Nanobody designs against a Sphaerotilaceae RelE/ParE family toxin

Target, a type II toxin-antitoxin system RelE/ParE family toxin: MRARWTREARAQLKHQVHYLAERNRQAADRLYLDAHAAADLIARHPEFGRPIDPRVREWGIGREKRYLLRYVPKALVVDIVEFWHTAQERSLPA

Starting nanobody, numbered sequentially along the chain: QVQLQESGGGLVQAGGSLRLSCAASGSISSSVPMGWYRQAPGKQREFVAISYSDQIRYAGSVKGRFTISRDNAKNTVYLQMNSLEPEDTAVYYCNVFKNSREYWGQGTQVTVSA

Folding the sequences together gives this model.
């Protein structure tokens, strides 16, 4: 099974990476790679994520699950539909 | 390219324990998934365990008996296997999923005799 990023999910990832890069370029590069690696892992094992409704599952990225990847398993692909910072109101990475 | 070196396999009687180790070349952060798969003779390679940050998953057939752990300072993942059964006999492979690429070790044989 392959991961397929929606336009919105790609934009969300880009926004988070650019925001982090202004403060820590190395961490931003790691986030970009980790997000894609997580999507590929989830496409291989769609059952790993926690169900949040009948169609959508959620998988954490990074320390303390700082970022979340939401996805919808389908017959031949896994659609990555959202990418979120779990505590945007809590704090941003330094 | 990540290189993986497994160790700790061997022959053990049913009910026994073994600890597998897999050292990875280069720096591997906790956000790089590391795990174990196994392949018994005549069967497909199957998932055993994965460690990804604070998220750990096990195959149902090994849950409660096997424990995955990591030492990130040593770039090493471990598989503690307790209460071994003859059905656990397989070649165990270390797996790293980095930069959207899979890397596999050469495998280490685990044989559980009745």

All structures and binding outcomes here are predictions from modeled interfaces, not measurements.

1. p.Tyr52Arg/p.Ser53Asp/p.Asp54Thr is predicted to be harmless, and the starting design remains the running best. In CDR2, Tyr52 packs on target strand residues Trp59 and Ile61. Arg52, in a different pose, lies against target Phe48 and Trp59 and hydrogen-bonds to the Phe48 backbone, perhaps an even trade. Binder positions 53 and 54 lose only marginal contacts.

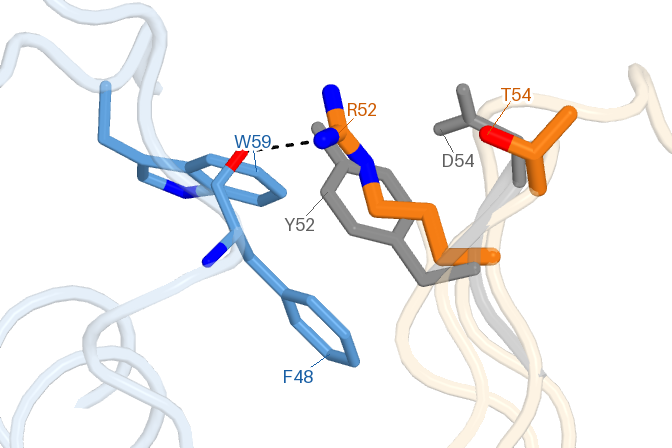
p.Tyr52Arg/p.Asp54Thr near target Phe48 and Trp59, with the old binder overlaid on the new pose (old side chains gray, new orange, target blue). Here and below, any dashes link polar atoms that lie close in one sampled model; the description keeps to bonds found in a majority of the models.

2. p.Tyr52Leu/p.Phe97Arg is disfavored by the calculation and dropped. No reliable pose emerges. The original CDR3 Phe97 rests on target helix residues Ala37, Asp40, Leu41 and Arg44. Arginine there could be repelled by Arg44, though losing the binder's Tyr52 ring may also matter.

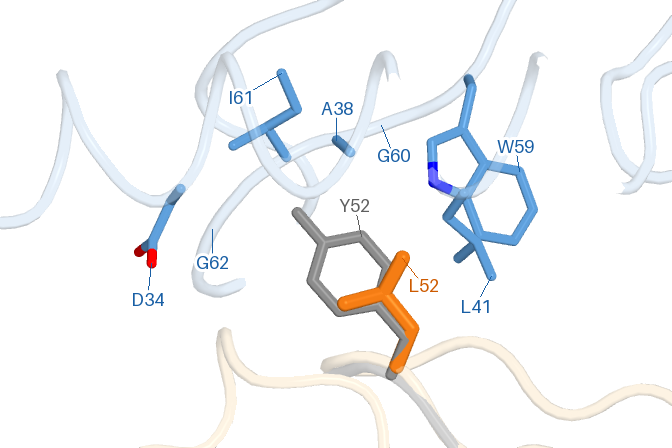
p.Tyr52Leu overlaid on the earlier pose, near target Leu41, Trp59 and Ile61.

3. p.Phe97Trp is predicted to bind far better and becomes the running best. Trp97 covers the same target patch as phenylalanine and adds a hydrogen bond to the Ala37 backbone, which its ring NH makes possible. Binder Tyr52 and Ser53 also gain bonds to the target Gly62 backbone. These apparently outweigh the loss of binder Ser31's bond to target Asp34 and binder Glu102's packing on target Arg44.

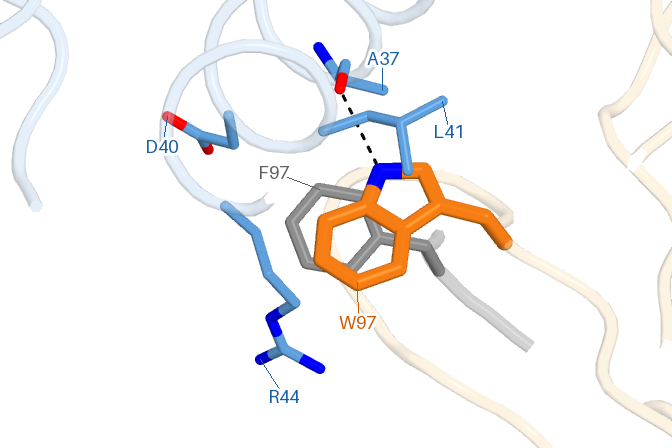
p.Phe97Trp beside target Ala37, Asp40, Leu41 and Arg44.

4. p.Tyr52Phe/p.Ser53Lys/p.Trp97Leu is favored by the calculation and carried forward. The pose shifts, taking binder residue 52 from the target strand to helix residues Asp34, Ala37, Ala38 and Leu41, a largely nonpolar surface suited to phenylalanine. Lys53 trades serine's backbone contact for a salt bridge with target Asp34, which binder Ser31 also reaches again. Leu97 gives up target Ala37 but holds the rest of its patch. No substitution can be credited alone.

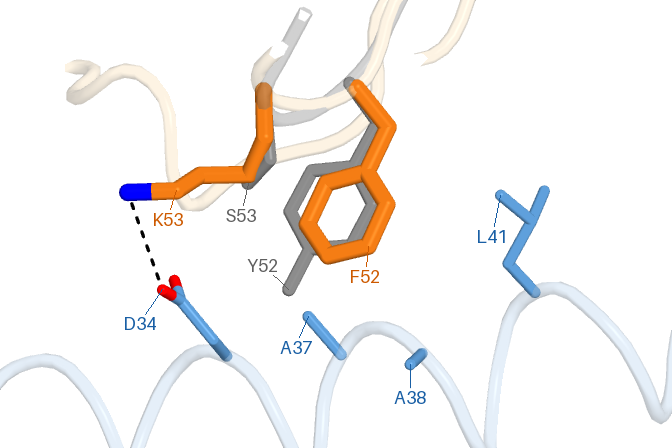
p.Tyr52Phe/p.Ser53Lys beside target Asp34, Ala37, Ala38 and Leu41, with the old binder overlaid on the new pose.

5. p.Ser31Met/p.Gln55Leu is predicted to diminish binding sharply and is set aside. In CDR1, Met31 cannot reproduce serine's hydrogen bond to target Asp34 and only grazes the helix. Leu55 packs on target Trp59 as glutamine does, but binder Phe52, Arg57 and Glu102 each lose some packing, suggesting a wider loosening.

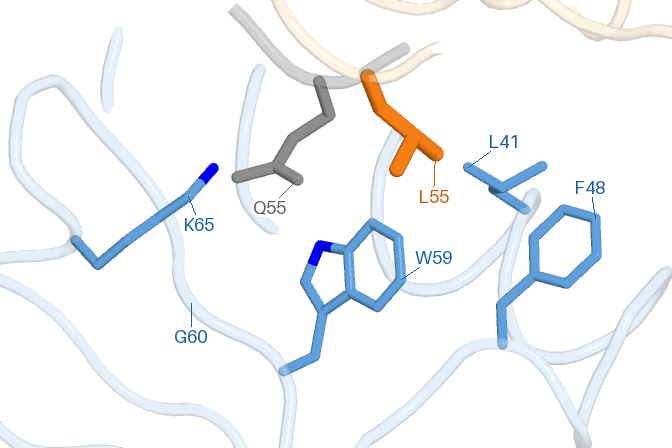
p.Gln55Leu near target Phe48, Trp59 and Gly60.

6. p.Phe52Leu/p.Lys53Asn makes little predicted difference, so design 4 stays the running best. Leu52 retains target Ala37 and Leu41 from the ring's broader footprint, and Asn53 replaces the salt bridge to target Asp34 with a hydrogen bond. A smaller hydrophobe and a neutral donor seem adequate in this pose.

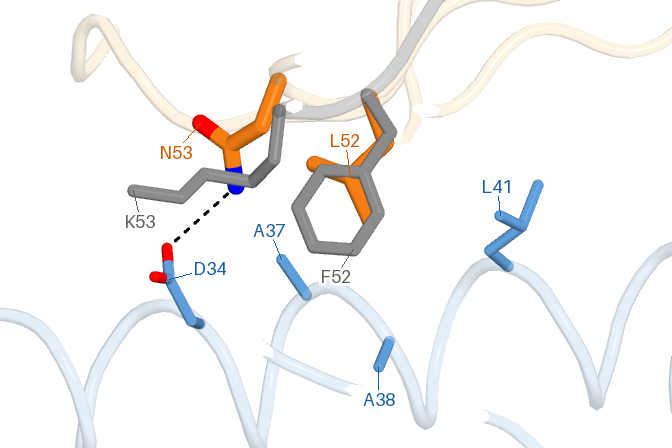
p.Phe52Leu/p.Lys53Asn beside target Asp34, Ala37, Ala38 and Leu41.

7. p.Ile50Thr/p.Phe52Leu is strongly disfavored by the calculation and discarded. The binder cannot be placed with confidence. Since Leu52 is tolerated in design 6, albeit alongside Asn53, suspicion falls on Thr50. It is smaller and more polar than the isoleucine that packs on target Leu41 and Phe48.

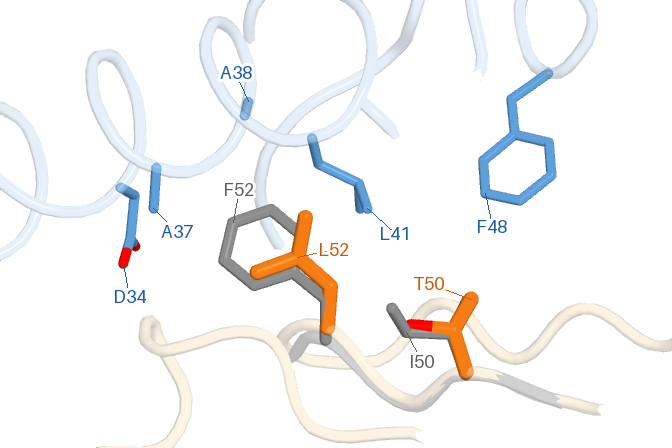
p.Ile50Thr/p.Phe52Leu overlaid on the earlier pose, near target Ala37, Leu41 and Phe48.

8. p.Phe52Met/p.Arg57Leu/p.Ser100Asn/p.Glu102Arg is predicted to be very harmful and is not kept. The pose is uncertain, so any explanation rests on the old contacts. Arg102 puts a positive charge where glutamate pairs with target Arg44. The binder also loses the Phe52 ring and Arg57, which lies on target Phe48 and Trp59.

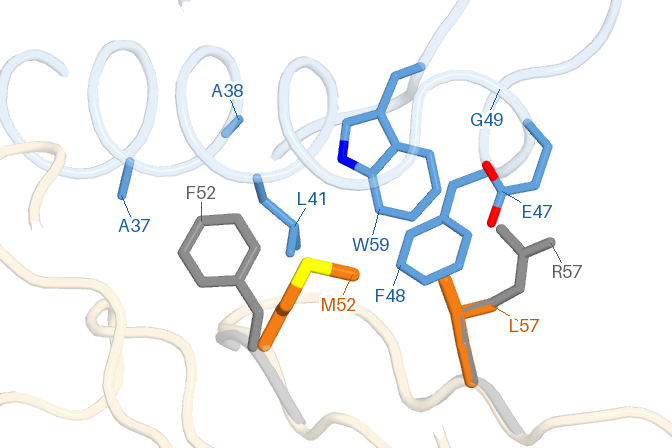
p.Phe52Met/p.Arg57Leu overlaid on the earlier pose, near target Leu41, Phe48 and Trp59.

9. p.Asn99Ser leaves predicted binding about the same, and the running best is unchanged. Asn99 in CDR3 only brushes target Asp40, and serine makes no lasting contact, so little appears to be at stake.

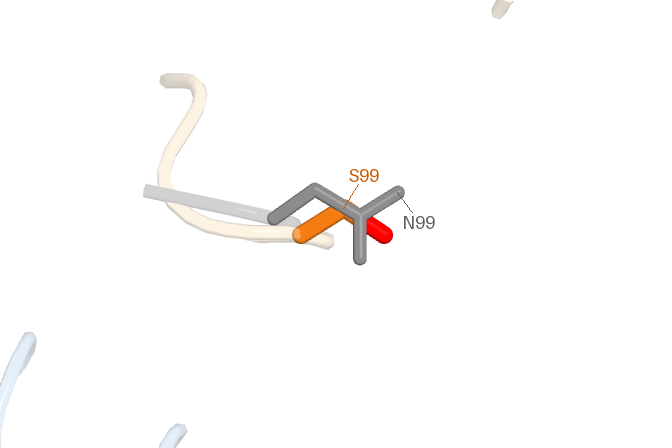
p.Asn99Ser, with no target residue close enough to draw.

10. p.Ser31Thr/p.Asn99Asp/p.Ser100Thr/p.Glu102Leu is predicted to bind much worse and is dropped. No dependable pose is found. Leu102 cannot form glutamate's salt bridge with target Arg44. The branched threonines might also disturb the bonds that binder Ser31 and Ser100 make to target Asp34 and Asp40, respectively.

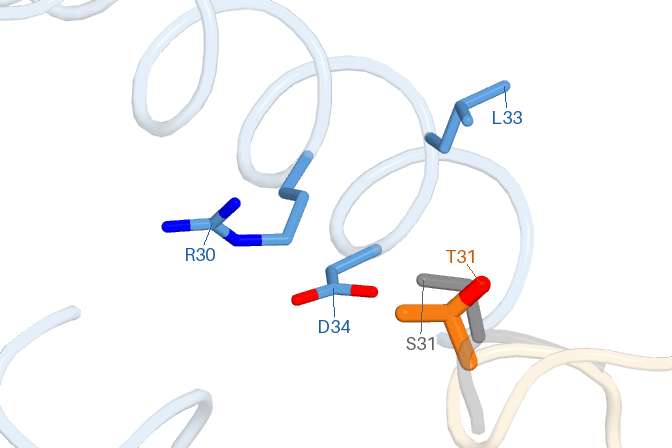
p.Ser31Thr overlaid on the earlier pose, near target Arg30, Leu33 and Asp34.

11. p.Phe52Tyr/p.Gln55Val/p.Arg57Leu/p.Leu97His is heavily disfavored by the calculation, and design 4 stands. The complex has no convincing arrangement. Tyr52 and His97 add polar groups where the binder packs on target Leu41, while Val55 and Leu57 shorten its reach toward target Trp59. Their effects cannot be separated.

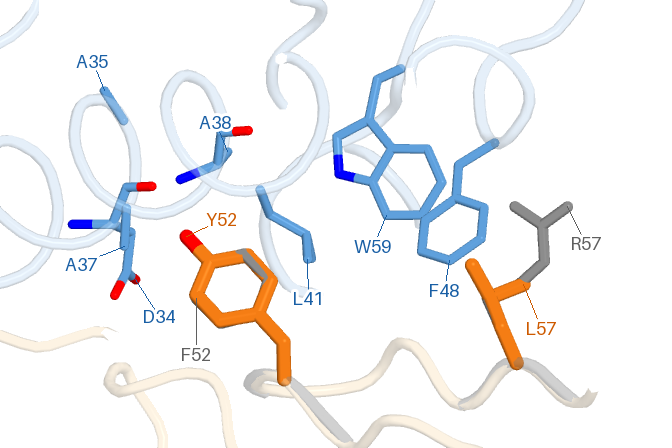
p.Phe52Tyr/p.Arg57Leu overlaid on the earlier pose, near target Leu41, Phe48 and Trp59.

12. p.Ser100Asn/p.Glu102Asp is predicted to boost binding and becomes the running best. Ser100 bonds only to target Asp40, whereas Asn100 packs there, keeps the backbone bond and adds hydrogen bonds to target Arg44. The shorter Asp102 preserves the salt bridge to that arginine. Binder Gln55 also gains a bond to the target Gly60 backbone.

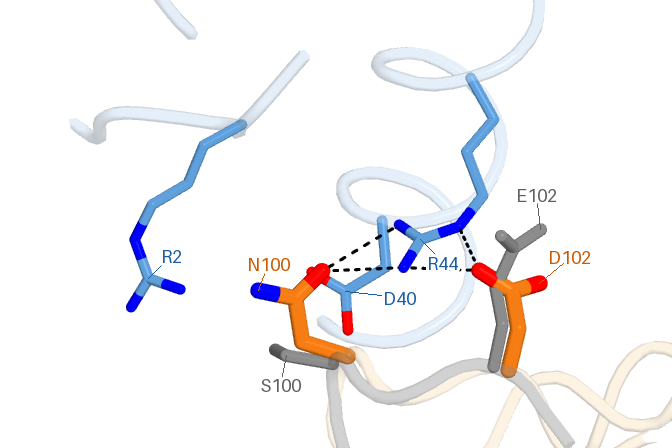
p.Ser100Asn/p.Glu102Asp near target Arg2, Asp40 and Arg44.

13. p.Asn99Glu/p.Asn100Ser is neutral in the calculation and is not adopted. Binder position 99 stays peripheral. Ser100 keeps the backbone bonds to target Asp40 and Arg44, and its side chain bonds to Asp40 instead of Arg44. This hints that design 12 owes more to Asp102 than to Asn100.

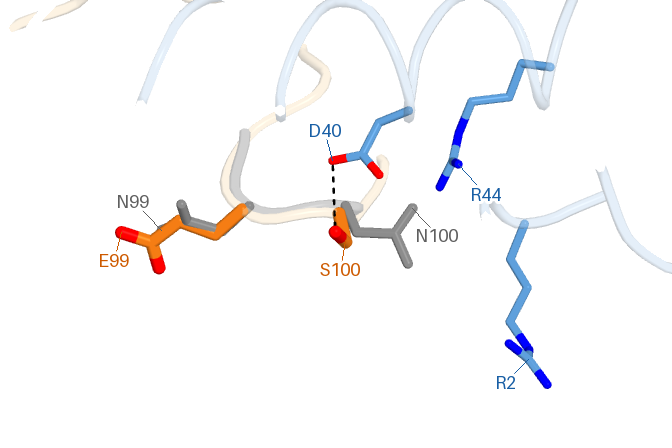
p.Asn99Glu/p.Asn100Ser near target Arg2, Asp40 and Arg44.

14. p.Ser29Trp/p.Ser31Tyr/p.Asp54Lys is predicted to be harmful, leaving design 12 in place. Like the serine it replaces, Trp29 finds no stable partner. Tyr31 skims the helix and forfeits the hydrogen bond to target Asp34. Lys54 replaces an acid with a positive charge close to target Arg63, a likely source of repulsion.

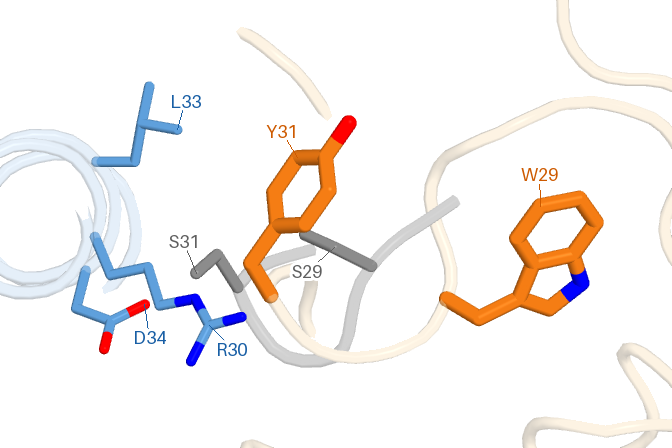
p.Ser29Trp/p.Ser31Tyr near target Arg30, Leu33 and Asp34.

15. p.Asp54Gly/p.Ile56Thr/p.Arg57Phe/p.Asn100Ser is predicted to be helpful and gives a new running best. Phe57 takes over arginine's packing on target Phe48 and Trp59, an aromatic surface that suits a ring. Ser100 bonds as in design 13. Gly54 and Thr56 make little or no contact, but glycine may let CDR2 settle differently. Binder Phe52 now reaches target Trp59, and binder Lys53 forms a backbone-to-backbone bond with target Arg63. The gain belongs to the set as a whole.

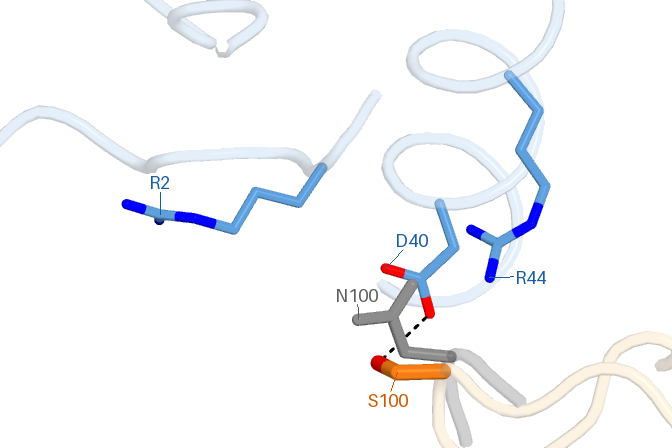
p.Asn100Ser near target Arg2, Asp40 and Arg44.

16. p.Pro33Phe/p.Phe52Gln/p.Lys53Asn is predicted to bind far worse and is discarded. Phe52 spans the target's helix and strand, from Ala37, Ala38 and Leu41 to Trp59 and Ile61, whereas polar Gln52 hardly meets the helix. Phe33 keeps only target Leu41, losing proline's contact with Ala37. Asn53 still bonds to target Asp34, but binder Gln55 loses its hold on target Gly60 and Gly62.

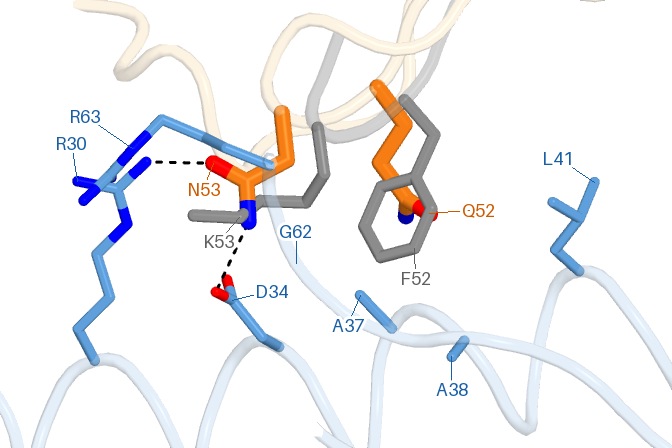
p.Phe52Gln/p.Lys53Asn near target Asp34, Ala37, Ala38 and Leu41.

17. p.Phe52Ile/p.Phe57Val/p.Leu97Trp/p.Ser100Tyr is expected to diminish binding greatly and is not retained. No trustworthy pose results. The CDR2 rings on the target's hydrophobic surface shrink while CDR3 gains bulk near target Asp40, plausibly spoiling the fit. Trp97, favored in design 3, does not rescue this combination.

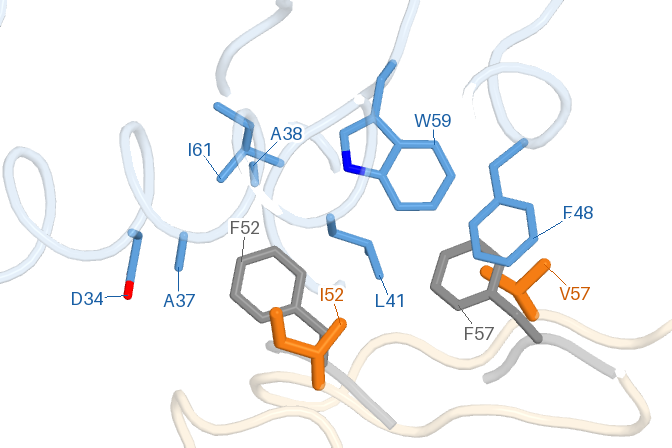
p.Phe52Ile/p.Phe57Val near target Leu41, Phe48, Trp59 and Ile61.

18. p.Pro33Met/p.Phe52Met/p.Ser100His is strongly disfavored by the calculation and dropped. Both methionines pack only on target Leu41, giving up the wider coverage of proline and phenylalanine. His100 contacts target His36 and Asp40 but lacks serine's backbone bonds to Asp40 and Arg44. New bonds from binder Tyr37 and Asn95 to target Arg44 apparently do not compensate.

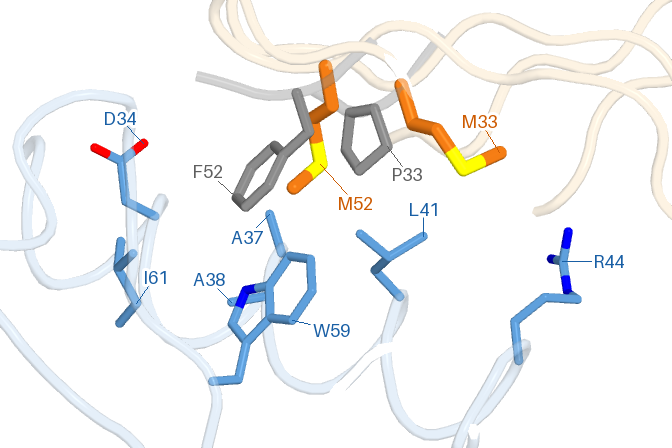
p.Pro33Met/p.Phe52Met near target Ala37, Leu41, Trp59 and Ile61.

Design 15 is the best overall, predicted to bind far better than the start: QVQLQESGGGLVQAGGSLRLSCAASGSISSSVPMGWYRQAPGKQREFVAISFKGQTFYAGSVKGRFTISRDNAKNTVYLQMNSLEPEDTAVYYCNVLKNSRDYWGQGTQVTVSA

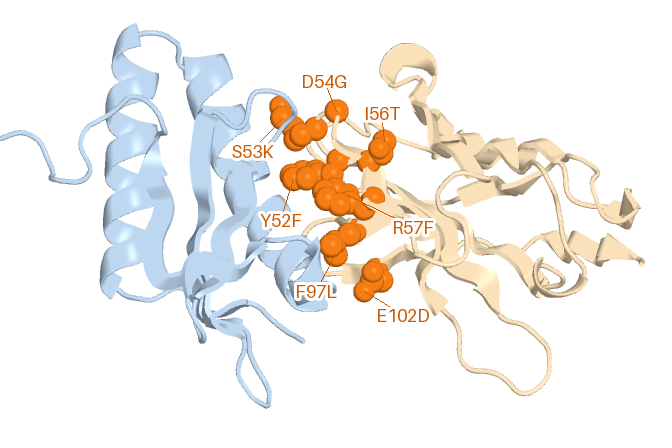
The final complex, with the target pale blue, the binder pale orange and side chains that differ from the start as orange spheres.

The predictions favor a hydrophobic center with polar anchors around it. Binder Pro33, Ile50, Phe52 and Leu97 surround target Leu41, with Phe52 bridging helix and strand and Phe57 covering target Phe48 and Trp59. Tryptophan also suits binder position 97 in the starting context. Framework Tyr37 and Phe47, never varied, meet target His45.

At the edges, the calculations favor a small hydrogen-bond donor at binder position 31 and lysine or asparagine at 53 for target Asp34. They also favor serine or asparagine at binder position 100 for target Asp40, and an acid at 102 for target Arg44. Binder Gln55 bonds to the target's Gly60 and Gly62 backbone, while binder position 99 tolerates change.

Most warnings come from combined substitutions and are therefore tentative. The predictions argue against bulk at binder positions 31, 33 and 100, reduced hydrophobic coverage at 50 and 52, removal of the acid at 102, and positive side chains facing target Arg44 or Arg63.